# Shaping a minibinder for segregation and condensation protein B

The target is segregation and condensation protein B from Caldanaerobius: MTDDELKGIIEGILFISGSKISKKDLIDFFSLDEKRLNLLIDQINEEAKVKKRGIMISKLNDGYQMCTNPEFHKYISEFYRMEKELELSQAALEVLAIIAYNQPITRQQIEEIRGVRSDKAIATLLDKDLIMEVDRLDTIGHPILYGTTEEFLRCFNLQSIDDLKKLE

The starting binder has 82 residues: SVLERIIEEYGVTDEEAREFMREQKGEAQEVAEAAIGRLEAKLEGAPEDERERLREAIARYRRAAPALAYLHIMWGARLYRR

Co-folded model of the target and the binder:
Amino acid sequence: MTDDELKGIIEGILFISGSKISKKDLIDFFSLDEKRLNLLIDQINEEAKVKKRGIMISKLNDGYQMCTNPEFHKYISEFYRMEKELELSQAALEVLAIIAYNQPITRQQIEEIRGVRSDKAIATLLDKDLIMEVDRLDTIGHPILYGTTEEFLRCFNLQSIDDLKKLE
Amino acid sequence: SVLERIIEEYGVTDEEAREFMREQKGEAQEVAEAAIGRLEAKLEGAPEDERERLREAIARYRRAAPALAYLHIMWGARLYRR
Repeated sequence: MTDDELKGIIEGILFISGSKISKKDLIDFFSLDEKRLNLLIDQINEEAKVKKRGIMISKLNDGYQMCTNPEFHKYISEFYRMEKELELSQAALEVLAIIAYNQPITRQQIEEIRGVRSDKAIATLLDKDLIMEVDRLDTIGHPILYGTTEEFLRCFNLQSIDDLKKLE
Repeated sequence: SVLERIIEEYGVTDEEAREFMREQKGEAQEVAEAAIGRLEAKLEGAPEDERERLREAIARYRRAAPALAYLHIMWGARLYRR
């Protein structure tokens, strides 16, 4: 099997996966050594750079993953910001930061801190499961108290909310 | 570090990662400055019985500002993985 054929197959495998594939799995499947595998990956990336291709291979500690060409990241990111499902607004990120630092907190308290209405941002954060109702105040109207979720920690690569407070 | 994580996870150069972080931090700072400015304007014209509440709101916002920058960086970085 030629190097060109191997490179094509590796690209196809990474494309279908959409996630990291371990070095071990590729070595075992192709009966390659690690040095030859690394050389093939480097060749794919060099050819992509020279030809201005949109797709390259990210080298991770124990494997490889398809990624976009870093040279084009700004343009590609801008295209996808037009899709509502994939993007949080600046307002939503602002509200999320306020909740993370001040939880448990009500909508009225959030709005007092922001100086503007926050009901749409809160709805978006609830829909994405980044915040949740954690309690209600024992006052007139029993307003909802919001807090962050386990999904919030996962999405932002935090082990606990305390990791966020260390960022000063 | 966040910088090292971005470089490693997204396959970008050190300079590309630093530029991305500067852009995201700048956006977060603009949001924060606008919000604090609105609160300071309200404080300047506020009756005495509202001034302490407004000062507390500003203080609470300032404490959250570093988190806002972090969230901008990490949310923006997700688009590069997909």

The site is largely helical, with a hydrophobic face formed by target L93, L96, A97, F152, F156 and L164, bordered by E94, Y101, N102 and residues 112–116. The binder meets it mainly through helix 3. All structures and outcomes here come from computation, and none has been measured experimentally.

Each candidate makes replacements in the baseline, the best binder so far, and is compared with it.

## The hydrophobic face

The first candidate combines R38H, Y61W and L71I. Binder R38 hydrogen-bonds to the target's R114 backbone, Y61 bonds to target E94, and L71 rests against target L96, A97, F152 and F156. It ranks far lower. Isoleucine keeps leucine's partners, but histidine and tryptophan each give up a hydrogen bond, which may explain the drop.

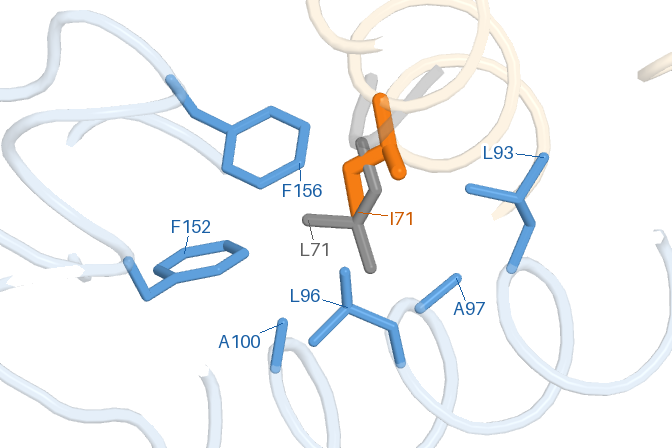
L71I beside target L96, A97, F152 and F156, with the old side chain gray, the new one orange and target residues blue. Each close-up shows one of several predicted models, with close polar atoms joined by dashes; the text counts only contacts that most of the models share.

Next come E9L, Y61W and Y70L. Binder E9 grazes target N157, Y61 holds target E94, and Y70 bonds to the target's F156 backbone while lying against L158, L164 and L167. The result is far inferior by the score, with no reliable placement of the binder. Plausibly, the tyrosines anchor it by pairing a broad ring with a hydroxyl.

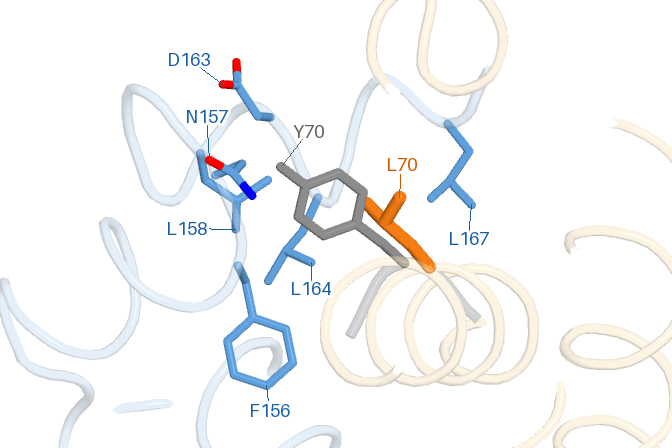
Y70L near target F156, L158, L164 and L167.

## The binder's flanks and tail

Y10F, A57S and R82Q alter two residues without steady contacts and an alanine that brushes target E112 and I113. This candidate ranks higher, and all three replacements enter the baseline. F10 meets target L60, S57 bonds to the target's E112 backbone, and Q82 pairs backbones with target M66. Binder D14 also gains a salt bridge to target K49. Any of these could contribute.

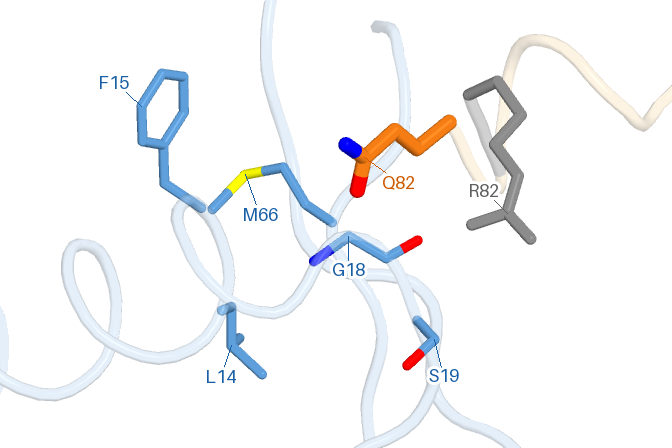
R82Q near target F15, G18 and M66.

D14H, R60V and R81M change the residue in that salt bridge, an arginine bonded to target N102, and another bonded to target Q65 and C155. The candidate ranks far lower and the binder shifts. H14 and M81 find no steady partner, and V60 keeps only target I113, so lost polar contacts are a likely cause.

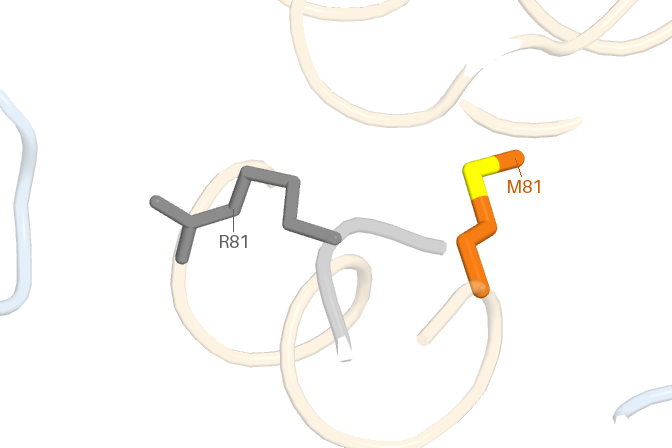
R81M, with the old binder overlaid on the new pose and no target residue near enough to draw.

In the set E16A, S57T and G76Y, the original glutamate lies near like-charged target E71, the serine bonds to target E112, and the glycine backbone bonds to target H73. By the score, it is far inferior. A16 loses contact, T57 trades its bond for packing against target I113, and Y76 only skims target E87. Apparently the added bulk cannot make up for the two bonds.

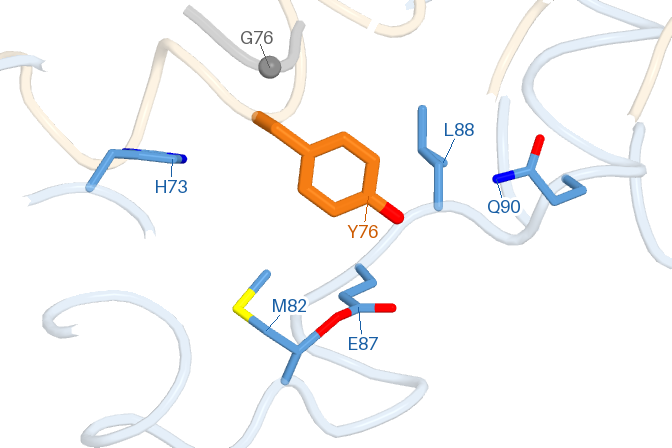
G76Y among target H73, E87 and L88.

F10Y, L79F and Y80H affect the phenylalanine on target L60 and two residues that pair backbones with target T68 and touch H73. The design ranks lower. In a shifted pose, F79 reaches target L86 while Y10 and H80 lack steady partners, leaving the cause hard to assign.

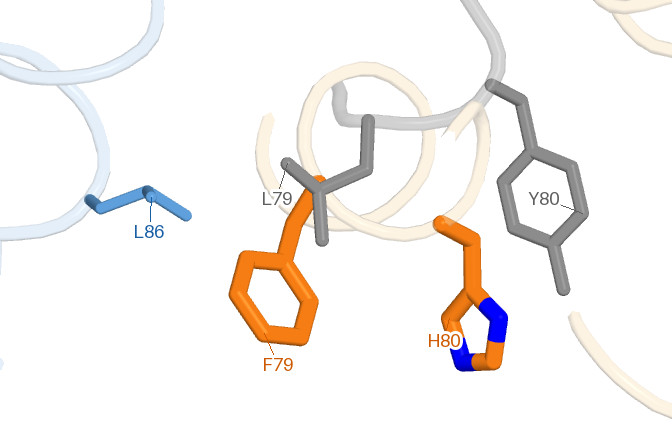
L79F and Y80H near target L86, with the old binder overlaid on the new pose.

## Helix 3 and its neighbors

Another candidate carries A32T, K42M and A67V. Binder A32 has no steady contact, K42 bonds to the target's G115 backbone, and A67 scarcely reaches target A97, L164 and L167. It is superior by the score and becomes the baseline, with all three replacements. T32 stays free and M42 loses the bond, but V67 settles against target A97, Y101 and L164. Better filling of this hydrophobic gap is a reasonable, though unisolated, explanation.

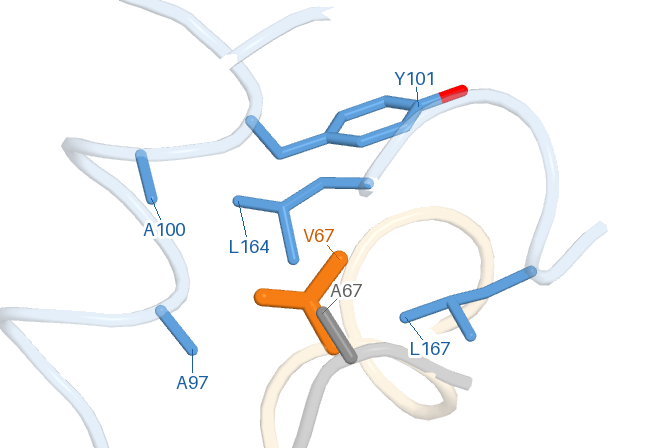
A67V among target A97, Y101 and L164.

E16L, Y61V and Y70S replace a glutamate resting on target P70 and the tyrosines bonded to target E94 and F156. The ranking falls far lower, and no dependable pose emerges. Valine and serine probably cannot span the distances or cover the surfaces that the rings do.

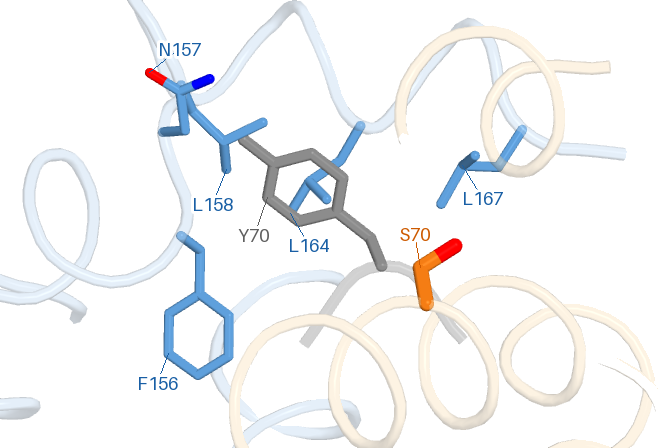
Y70S near target F156, L158 and L164.

With E16A, E23K and L71S, the starting contacts are target P70, a light touch on K74, and the hydrophobic pocket around F152. This candidate also ranks far lower. A16 and K23 have no steady partners, and S71 retains only target F156, presumably leaving the pocket underfilled.

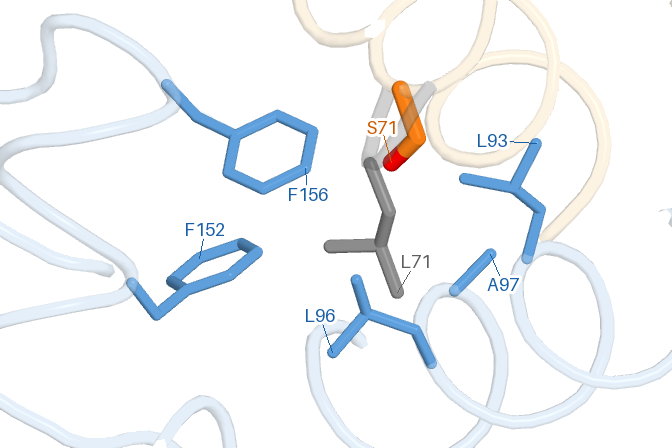
L71S facing target L96, A97, F152 and F156.

F20Y, E23D and L71D involve the same pocket leucine and two residues that graze target H73 and K74. The outcome is far inferior by the score, and the binder's position is uncertain. Placing a carboxylate among nonpolar side chains would be costly, which makes D71 the leading suspect.

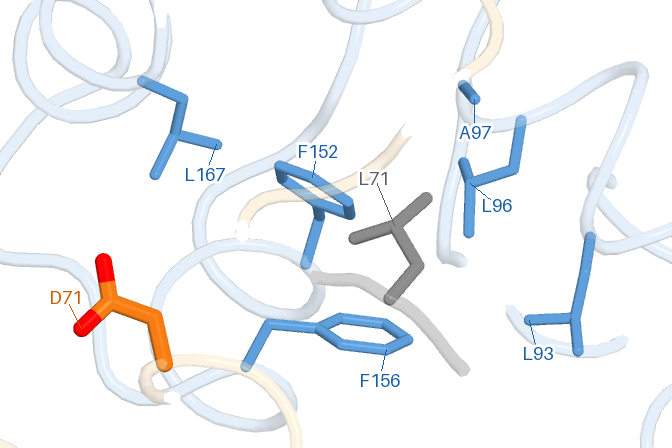
L71D near target L96, F152 and F156, with the variant overlaid on the earlier pose.

## The rim around target E94 and Y101

The following set is E16Q, E27D and R38D. Binder E16 touches target P70, E27 is free, and R38 forms a salt bridge with target E94 besides bonding to the R114 backbone. It ranks far lower. Q16 just reaches target P70, neither aspartate holds a contact, and binder R60 loses target N102. Reversing the charge opposite target E94 seems the likeliest cause.

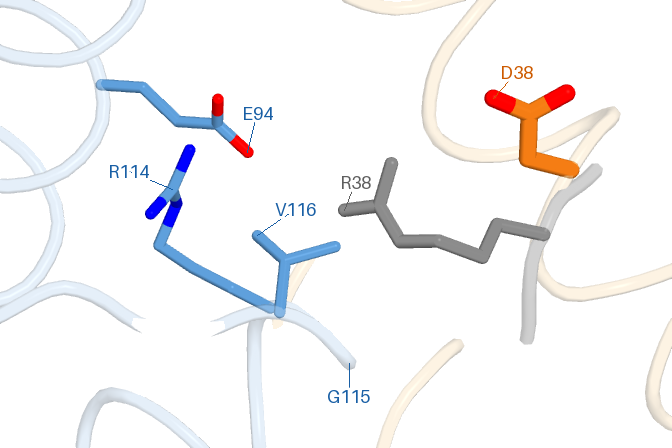
R38D near target E94, R114 and V116.

E9A, A35S and R63I act on residues that respectively bond to target N157, brush E94 and lie against Y101. The candidate is inferior by the score. S35 gains a bond to target E94 and I63 stays on Y101, but the N157 bond disappears, as does binder A64's contact with Y101. The losses may outweigh the gain.

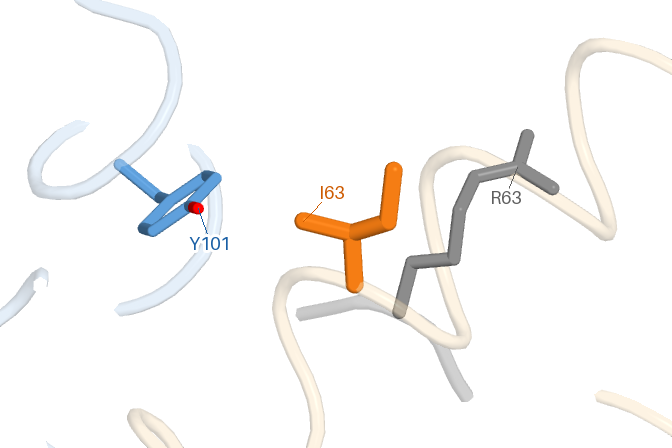
R63I beside target Y101.

E27H, R60I and L71M change a free glutamate, the arginine bonded to target N102, and the pocket leucine. Together they rank lower. H27 skims target Q90, I60 cannot bond to N102, and M71 misses F152. Binder V67 also loses target Y101 and L164, suggesting that hydrophobic character alone does not preserve the fit.

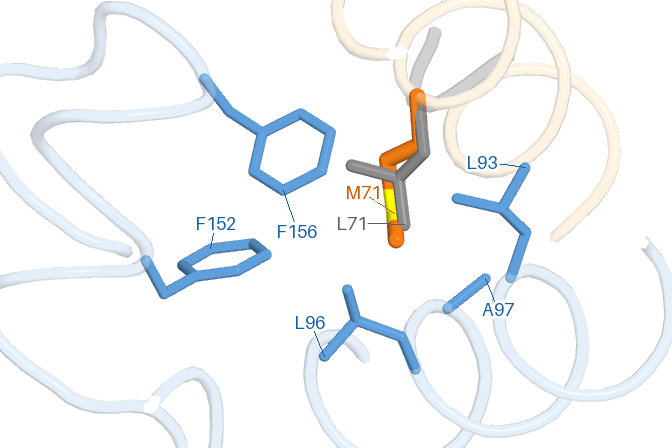
L71M among target L96, A97, F152 and F156.

## Along helix 3 and toward target P70

In E16I, L68R and H72F, the outgoing glutamate touches target P70, the leucine L93 and A97, and the histidine L93. This design ranks far lower. I16 keeps its partner and F72 adds target Q90, whereas R68 loses L93. A charge on the hydrophobic face is probably unwelcome.

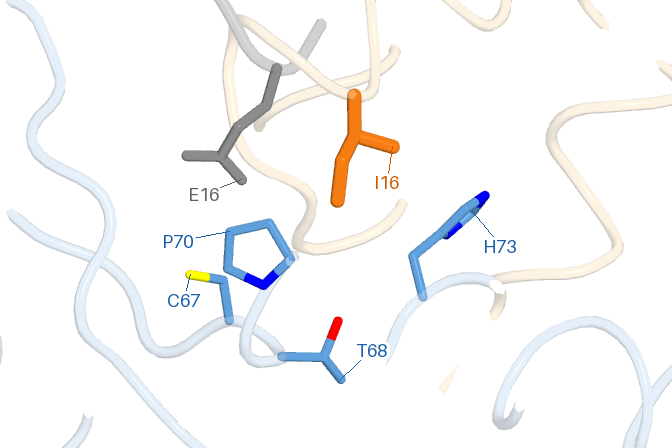
E16I near target T68, P70 and H73.

Next are E27K, L79E and Y80A. Binder E27 is free, L79 lies against target S77 and Y80, and the binder's own Y80 bonds to target H73. The ranking is essentially unchanged, and the baseline stays. The pose shifts, with E79 brushing target residues 86–88 and neither K27 nor A80 engaged. The old tail contacts therefore appear dispensable in this baseline.

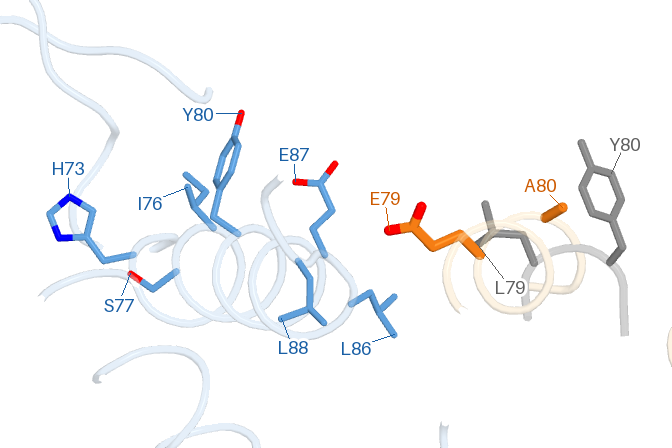
L79E and Y80A near target H73, S77, Y80 and L86.

L39I, R63F and A64F replace a leucine grazing target residues 113–115 and two residues against target Y101. The combination is far inferior by the score. I39 and F63 make only light contact. F64 touches target A97, I98 and Y101, but binder S57 and R60 lose their hydrogen bonds, as though the ring wedges the helix away.

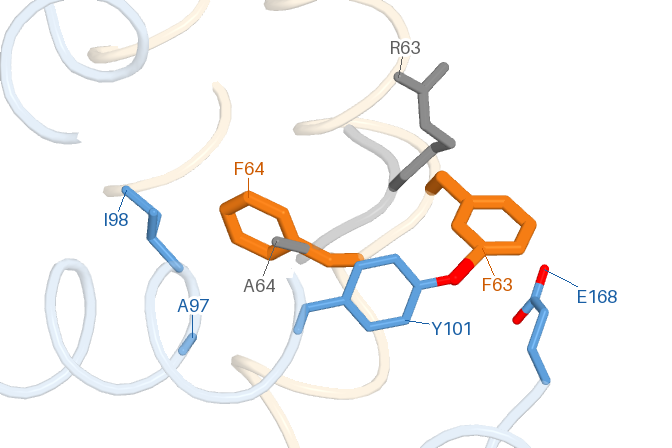
A64F and R63F beside target A97, I98 and Y101.

For E23H, P66H and W75N, the old contacts are target K74 (lightly), L167, and a patch of E87, L88, L93 and F156. The candidate ranks far lower, in a shifted pose. H23 is unengaged and H66 gains a bond to the target's L164 backbone, but N75 keeps only target L93. Losing tryptophan's broad surface likely matters most.

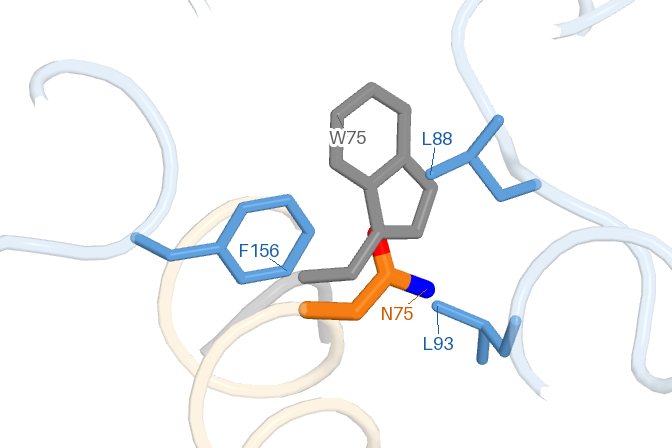
W75N near target L88, L93 and F156, with the old binder overlaid on the new pose.

V12A, E16Q and E23M alter residues that graze target S58, rest on P70 and graze K74. This candidate ranks about level with the baseline and is not adopted. A12 loses contact, M23 brushes target P70, and Q16 adds target M56 and a bond to the I57 backbone. Extra contacts at this edge bring no evident net benefit.

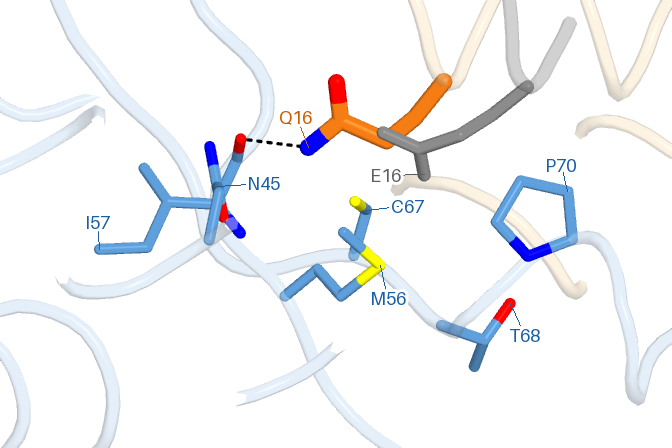
E16Q near target M56, I57 and P70.

## The complete interface

The best design carries Y10F, A32T, K42M, A57S, A67V and R82Q. It ranks higher than the start, and its interface is predicted with confidence.

Its sequence is: SVLERIIEEFGVTDEEAREFMREQKGEAQEVTEAAIGRLEAMLEGAPEDERERLRESIARYRRAAPVLAYLHIMWGARLYRQ

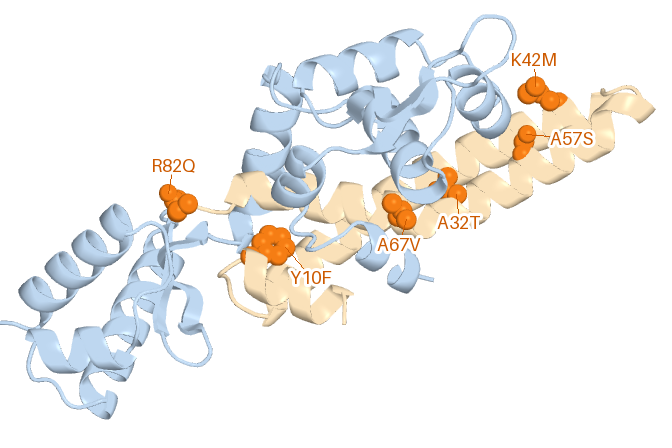
The final complex, with the target pale blue, the binder pale orange and side chains that differ from the start as orange spheres.

Because replacements come in groups, each positional lesson is an inference. The predictions favor a closely fitted nonpolar face on binder helix 3: valine at 67, leucines at 68 and 71, and tryptophan at 75, covering target L93, A97, F152, F156 and L164. They favor tyrosines at 61 and 70, which both pack and hydrogen-bond. At the rim, they favor arginine at 38 for target E94 and R114, arginine at 60 for N102, and serine at 57 for the E112 backbone.

Binder positions 27, 79 and 80 look more tolerant. For predicted binding, the changes to avoid are charge at 68 or 71, reshaping the leucine at 71, bulk at 64, smaller side chains at 61, 70 or 75, and loss of the rim arginines.